# Minibinder design against a Sphingobacterium iron transport protein

The target was the substrate-binding protein of an iron complex transport system from Sphingobacterium.

Target sequence: MEEFNFYTNLYKEKLQNAPHEAEYLDEEINILIHKLKFIPQEQRPTVLIVEQRSGFEPIYNDQLLDSVQIAGGSLLQEKFDNPSTLLIVQDNERLYGELSVLLEDDLLARTNAVLANQVYIIQKNDLGLNKEDFLEDVEICAEILQPKYFIYGHQGKDWVKFDLA

Starting minibinder, 71 residues: GLSKAERIERVINKFLQRVRFLLQFMAQRFEAAYREGDKEEMERLLEVAEEQLEEILASFLAELAEIRENN

Computed backbone of the complex, before any changes:
Amino acid sequence: MEEFNFYTNLYKEKLQNAPHEAEYLDEEINILIHKLKFIPQEQRPTVLIVEQRSGFEPIYNDQLLDSVQIAGGSLLQEKFDNPSTLLIVQDNERLYGELSVLLEDDLLARTNAVLANQVYIIQKNDLGLNKEDFLEDVEICAEILQPKYFIYGHQGKDWVKFDLA
Amino acid sequence: GLSKAERIERVINKFLQRVRFLLQFMAQRFEAAYREGDKEEMERLLEVAEEQLEEILASFLAELAEIRENN
């Protein structure tokens, strides 16, 4: 099955270079896959991820795609796709002075995520950019997207829910 | 459209929202630093809060001045 192409390639690479790490990664990822196996598509939050550093423009790559999908969500590419959950990757501490700009962008302001106050700040500024952090990226997403099933201890350190109201 | 009073109200509400966002961020960051016993980070966070509040205030005053000068 070609589902999760980034993860599969990462696993193969680790199996060759660090078999013990590959075994650990496989065990942890399969726990998530197993726990979320039967959640129907309509119960998988749609997610848009935007960056402070780019003025809240969307980010999309194969690592993020797999991280969100394994964590029980569906990654969107565009502001007009109307996500149910918005993740904001923080670059620096000027974010809280800049966050009101998000509400001036009509496309973002009208999303279900913003209207339902489902906005999360990701304090790990390289989310989806470092393959060695793949498991951590998945865990962060899972705590946010499927909180009923997962607690890893990332809340407060790597992400917070932000109250726009 | 908007009356002068309505424009002023929007600027005030924007200012209050930015202060509320700043306070929410700072409370979360300060609590984390306190739990770690990181006094240096706590001092740094207070400096960051002052700098950000000064920027928020300056922006607020500039927007008010623009409304008073331009209707």
């Amino acid at each position: 099955m070609e589902e999760f192409n980034f993860y599969t390639n990462l696993y193969k690479e680790k199996l060759q270079n660090a078999p013990h790490e590959a075994e650990y990664l496989d065990e942890e990822i399969n726990i998530l896959i197993h726990k979320l196996k039967f959640i129907p598509q309509e119960q998988r939050p749609t997610v848009l991820i935007v960056e402070q550093r780019s003025g809240f423009e969307p980010i999309y790559n194969d690592q993020l795609l797999d991280s969100v999908q394994i964590a029980g969500g569906s990654l969107l590419q565009e502001k007009f796709d109307n996500p149910s959950t918005l993740l904001i990757v923080q670059d620096n501490e000027r974010l809280y002075g800049e966050l009101s700009v998000l509400l001036e962008d009509d496309l973002l302001a009208r999303t279900n995520a913003v209207l339902a106050n489902q906005v999360y700040i990701i304090q790990k500024n390289d989310l989806g950019l470092n393959k060695e952090d793949f498991l951590e990226d998945v865990e962060i997403c899972a705590e946010i997207l499927q909180p009923k099933y997962f607690i890893y201890g990332h809340q407060g350190k790597d992400w917070v829910k932000f109250d726009l109201a | 459209g908007l009356s002068k009073a309505e424009r002023i109200e929007r600027v005030i509400n924007k200012f209050l929202q930015r202060v509320r966002f700043l306070l929410q961020f700072m409370a979360q960051r300060f609590e984390a630093a306190y739990r770690e016993g990181d006094k240096e980070e706590m001092e740094r966070l207070l400096e960051v809060a002052e700098e950000q509040l000064e920027e928020i205030l300056a922006s607020f005053l500039a927007e008010l001045a623009e409304i008073r000068e331009n209707n």

The site combined a helical stretch, running from target E93 and R94 past Y96 and G97 to E104, with strand residues I121, V160 and F162 and the chain's tail, D163 to A165. Binder helix 1 lay across its largely hydrophobic middle, while helix 2 met the charged edge at target E93 and R94.

Every structure and every effect on binding described here was computed, and none was measured. Each step edited the parent, meaning the best binder so far, and only improvements were carried forward.

## Step 1: Positions 25 and 54

The edits were F to L at position 25 and E to Q at position 54. Binder F25 had nestled among target L95, Y96, L99, I121 and F162, while E54 had no lasting contact. Predicted binding was essentially unchanged, so the parent stayed. Leucine reached the same partners except L95, and binder R29 met target Y96, perhaps compensating.

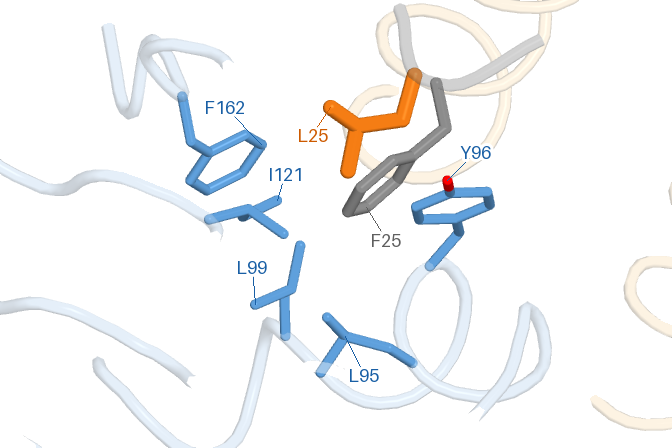
F to L at position 25, with the old side chain gray, the new one orange, and target residues including Y96, I121 and F162 blue. Dashes in these pictures mark polar contacts in a single prediction; a bond that most other predictions lack is treated as absent in the text.

## Step 2: Position 20

R to N at position 20 replaced an arginine hydrogen-bonded to the backbone of target L164 and A165. This was predicted to weaken binding. The complex could not be modelled reliably, but asparagine may have been too short to reach the tail.

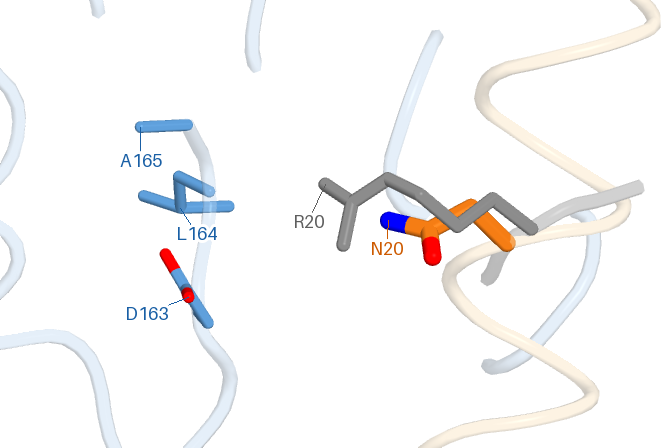
R to N at position 20, beside target D163, L164 and A165.

## Step 3: Position 14

K to T at position 14 removed a lysine paired with target E104. The variant was predicted to bind more weakly. Its placement was uncertain, though losing the salt bridge was a plausible cause.

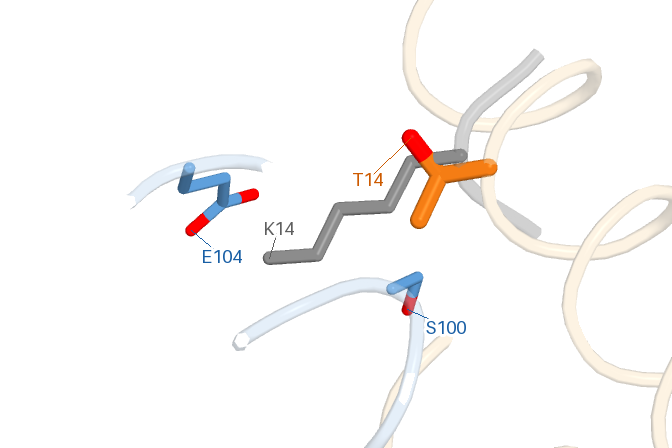
K to T at position 14, with target S100 and E104.

## Step 4: Positions 22 and 28

L to V at position 22 and Q to A at position 28 shortened side chains resting on target Y96 and V160, respectively. Weaker binding was predicted. No dependable structure emerged, and neither edit could be singled out.

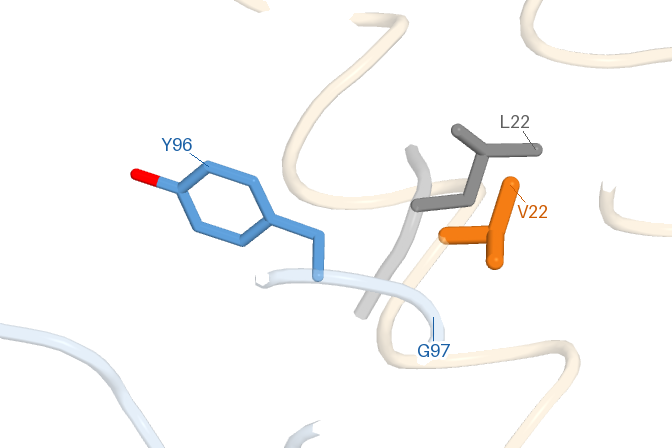
L to V at position 22, near target Y96 and G97.

## Step 5: Position 20

R to V at position 20 again replaced the arginine bonded to the target's tail. It was predicted to weaken binding, with the geometry unresolved. Polar and hydrophobic replacements had now fared alike, suggesting that arginine's reach or charge mattered.

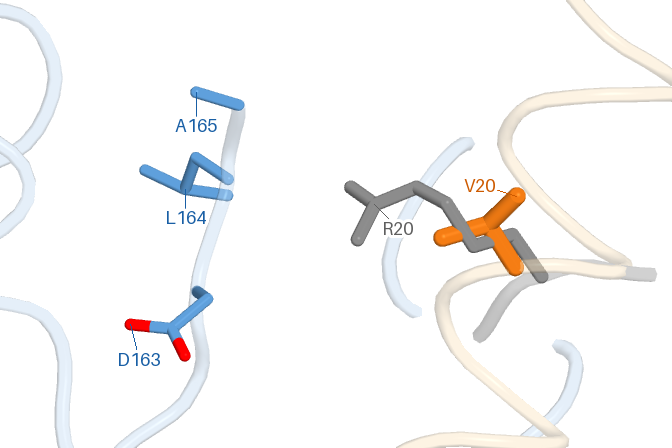
R to V at position 20, beside target D163, L164 and A165.

## Step 6: Positions 14 and 22

K to R at position 14 changed the partner of target E104, and L to R at position 22 changed a neighbor of target Y96. The pair was predicted to weaken binding greatly. A bulky charge beside the aromatic ring may have been costly, but no trustworthy pose was available to check this.

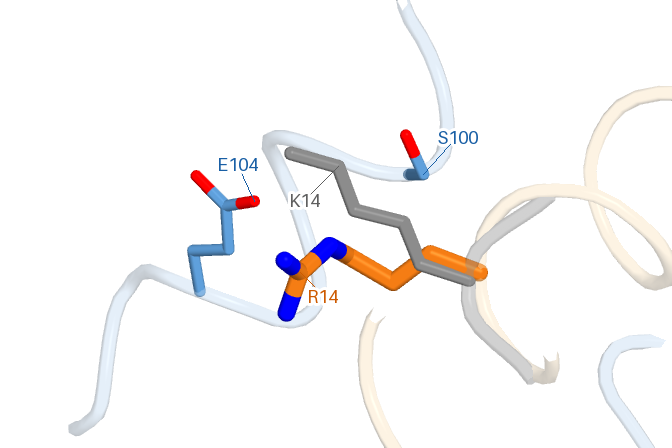
K to R at position 14, overlaid on the parent's pose with target S100 and E104.

## Step 7: Position 21

F to Y at position 21 added a hydroxyl to a ring lying against target L99, S100, L103, F162 and L164. The variant was predicted to bind more tightly and became the parent. Tyrosine preserved that packing and hydrogen-bonded to the L164 backbone, the likely source of the gain.

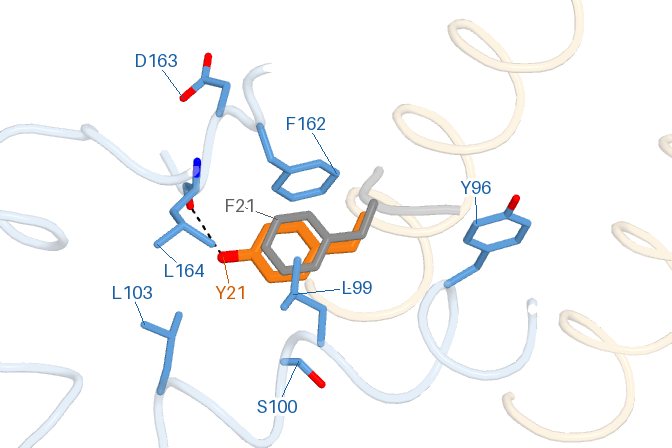
F to Y at position 21, among target L99, S100, L103, F162 and L164.

## Step 8: Position 18

R to Q at position 18 replaced a hydrogen-bond donor to the backbone of target G97. Binding was predicted to weaken. Glutamine kept that bond, although binder Y21 lost touch with target L103. With other contacts gained elsewhere, the cause remained unclear.

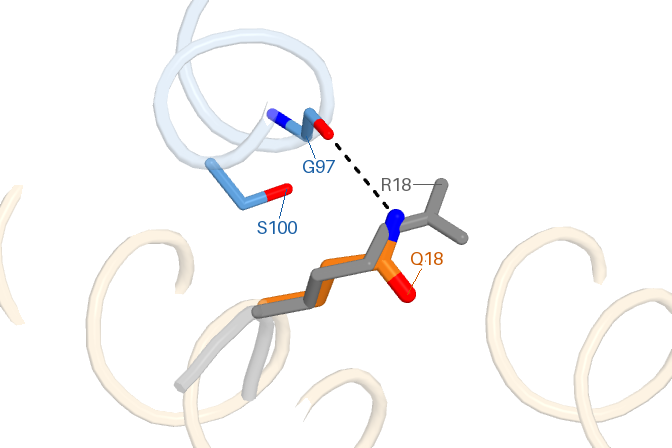
R to Q at position 18, with target G97 and S100.

## Step 9: Position 25

F to L at position 25, now alone, removed the ring from the hydrophobic patch around target Y96 and F162. This variant was predicted to bind more weakly. Leucine missed target L95 and L99, and binder Y21, Q24 and V48 also lost packing. Given step 1, the cost of a smaller side chain apparently depended on the surrounding sequence.

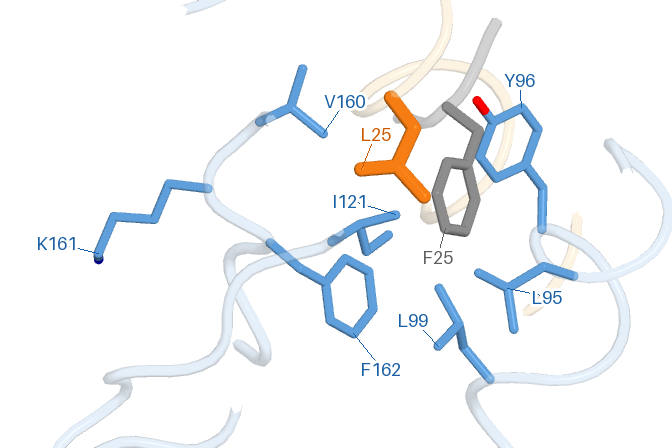
F to L at position 25, among target L95, Y96, L99, I121 and F162.

## Step 10: Positions 17 and 18

Q to H at position 17 and R to S at position 18 altered residues touching target S100 and the G97 backbone, respectively. Together they were predicted to weaken binding. Histidine only grazed S100, and serine bonded to S100 instead of G97. As in step 8, losing the arginine may have mattered.

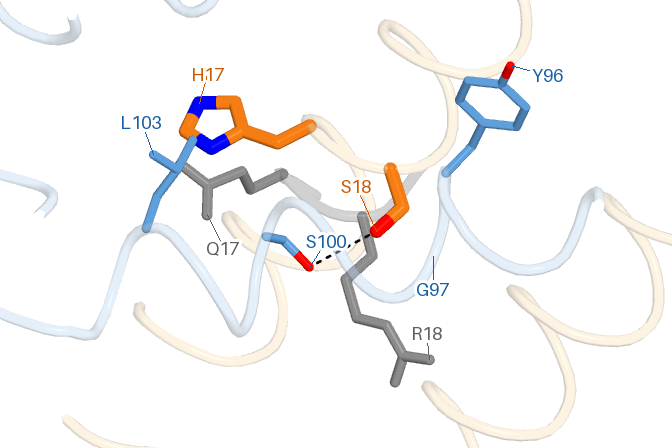
Q to H at position 17 and R to S at position 18, near target G97 and S100.

## Step 11: Position 52

Q to H at position 52 changed a helix 2 residue that lightly brushed target E93, R94 and G97. Much weaker binding was predicted. The binder could not be placed reliably, and those faint original contacts did not explain so large a loss.

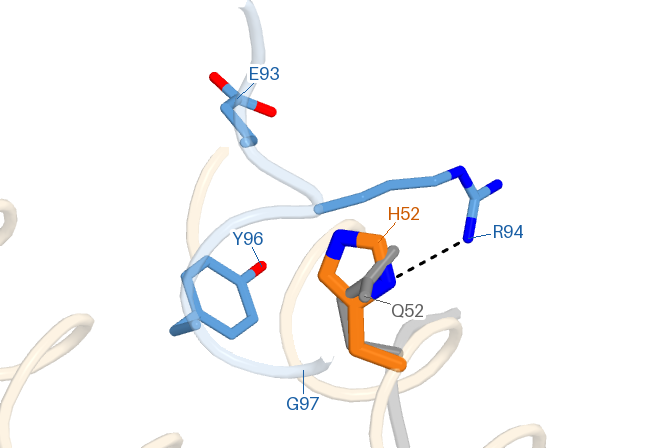
Q to H at position 52, facing target E93, R94, Y96 and G97.

## Step 12: Positions 29 and 44

R to L at position 29 came with R to L at position 44. The former arginine had skimmed target Y96, Q123 and G156, and the latter had formed a salt bridge with target E93. The variant was predicted to bind far more weakly. Its pose was uncertain, but removing positive charge near E93 may have contributed.

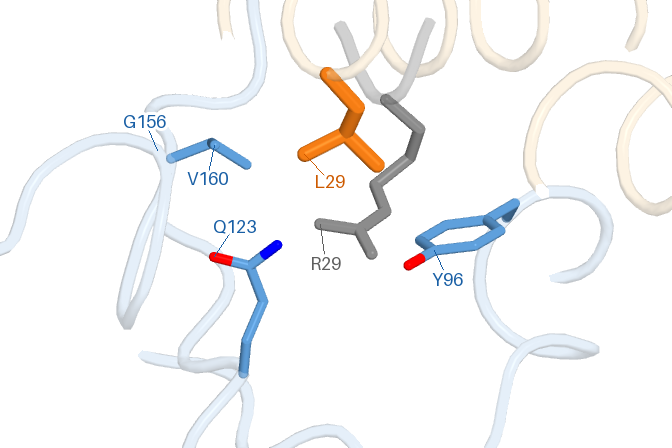
R to L at position 29, near target Y96, Q123 and G156.

## Step 13: Positions 52 and 56

Q to H at position 52 was combined with I to Y at position 56. The glutamine had made only glancing contacts, and the isoleucine none that persisted. The pair was predicted to strengthen binding, and both edits were kept.

Histidine bonded to the backbone of target E93 and leaned against R94 and Y96. Tyrosine covered target G97 and bonded to its backbone. Since histidine alone had fared badly, tyrosine made the difference, probably because glycine leaves backbone exposed for a ring to lie against.

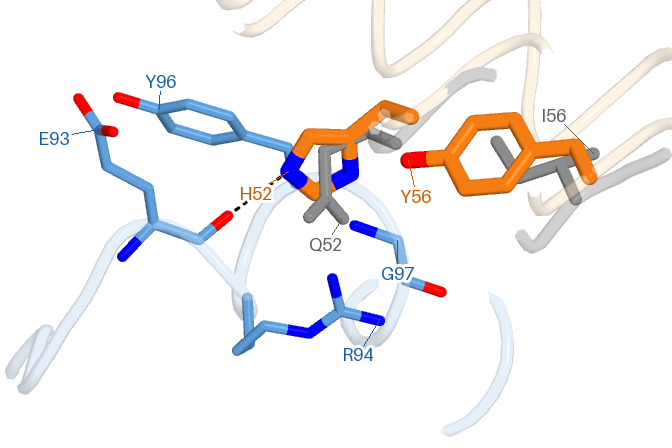
Q to H at position 52 and I to Y at position 56, with target E93, R94, Y96 and G97.

## Step 14: Positions 44 and 55

R to L at position 44 and E to K at position 55 replaced the salt-bridge partners of target E93 and R94. Binding was predicted to weaken sharply. No reliable arrangement was found, but removing one charge and reversing the other probably spoiled the electrostatic match.

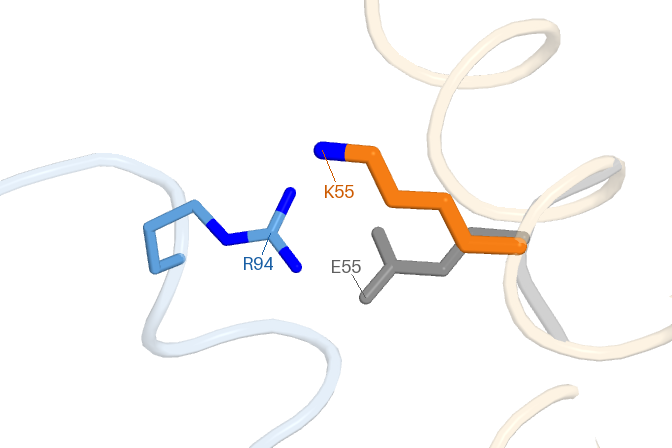
E to K at position 55, overlaid on the parent's pose beside target R94.

## Step 15: Positions 25 and 56

F to Y at position 25 added a hydroxyl in the hydrophobic patch, while Y to I at position 56 removed the ring over target G97. The result was predicted to bind much more weakly. Binder Y25 touched only target E93 and Y96, and I56 made no stable contact. The hydroxyl may have resisted burial, though pairing binder H52 with I56 had already been costly in step 11.

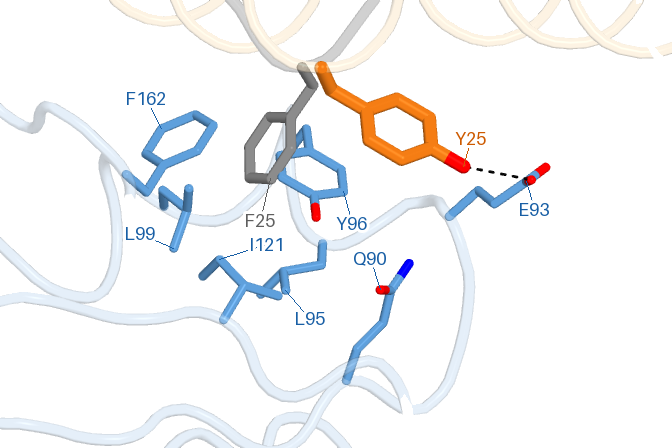
F to Y at position 25, among target E93, Y96, I121 and F162.

## Step 16: Position 17

Q to L at position 17 replaced a residue that now scarcely reached target S100. The edit was predicted to strengthen binding and was carried forward. Leucine settled against S100, and this closer fit may have outweighed packing lost by binder Y21 and H52.

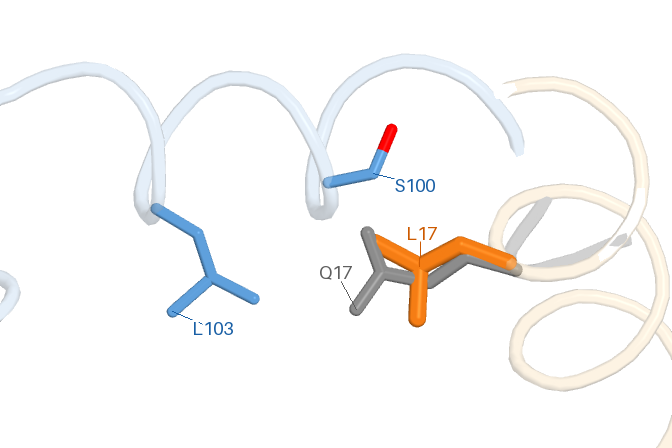
Q to L at position 17, beside target S100 and L103.

## Step 17: Position 24

Q to E at position 24 changed an amide that lay against target F162 and D163 and bonded to the D163 backbone. It was predicted to weaken binding severely. The structure was uncertain, but charged glutamate cannot donate a hydrogen bond and may have been repelled by D163.

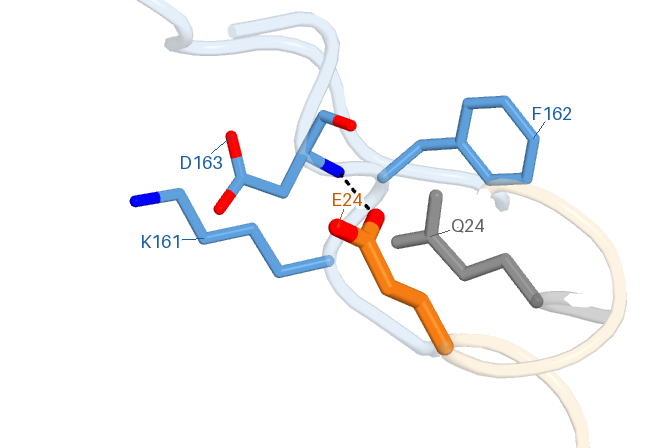
Q to E at position 24, with target K161, F162 and D163.

## Step 18: Position 56

Y to S at position 56 put a small hydroxyl side chain in place of the ring on target G97. The variant was predicted to bind far more weakly. Serine held no lasting contact, and binder F25 lost target L95, L99 and I121. The tyrosine therefore seemed to help seat helix 1 as well.

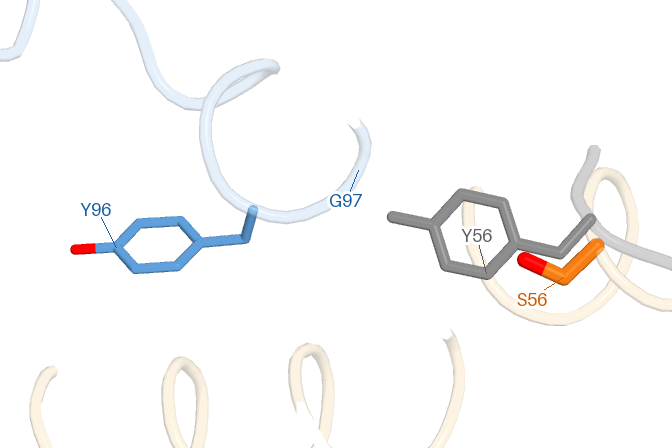
Y to S at position 56, near target Y96 and G97.

## Step 19: Positions 22 and 25

L to S at position 22 and F to L at position 25 shrank side chains touching target Y96, the latter also filling the adjoining hydrophobic patch. The variant was predicted to bind more tightly, and both edits were kept.

Serine merely brushed target Y96 and G97, while leucine contacted Y96, I121, V160 and F162. Binder R18 gained packing against target G97, as did binder M26 and R29 against target E93, although binder Y21 lost its hold on target L164. Shrinking both residues may have let helix 1 settle differently, but the serine was never tested alone.

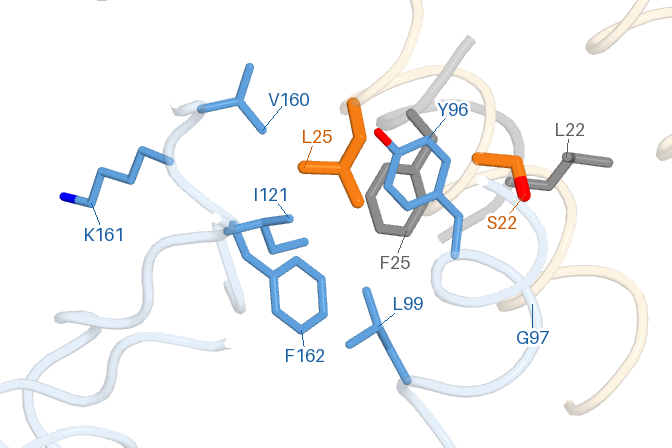
L to S at position 22 and F to L at position 25, among target Y96, I121, V160 and F162.

## The resulting design

Step 19 produced the best design, predicted to bind far more tightly than the start. It carried the new residues L17, Y21, S22, L25, H52 and Y56.

Final sequence: GLSKAERIERVINKFLLRVRYSLQLMAQRFEAAYREGDKEEMERLLEVAEEHLEEYLASFLAELAEIRENN

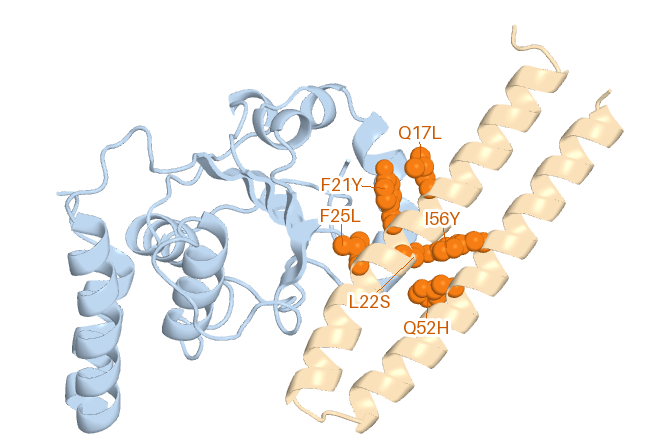
The whole final complex, with the target pale blue, the binder pale orange and side chains that differ from the start as orange spheres.

## What the predictions favored

On binder helix 1, the predictions favored leucine at 17 against target S100, and tyrosine at 21 against target S100 and F162. Position 25 suited a nonpolar side chain facing target Y96, I121 and F162, with leucine improving on phenylalanine only alongside serine at 22. Around this core, binder R18, R20 and Q24 supplied hydrogen bonds to the target backbone.

On helix 2, they favored tyrosine at 56 over target G97, accompanied by histidine at 52. Binder R44 and E55 provided complementary charges for target E93 and R94, although both were edited only in combinations.

The changes to avoid were shortening binder K14, R18 or R20, placing an acid at 24, and using histidine at 52 without tyrosine at 56. Paired edits also argued, less directly, against arginine at 22, tyrosine at 25 and disrupting the salt bridges of helix 2.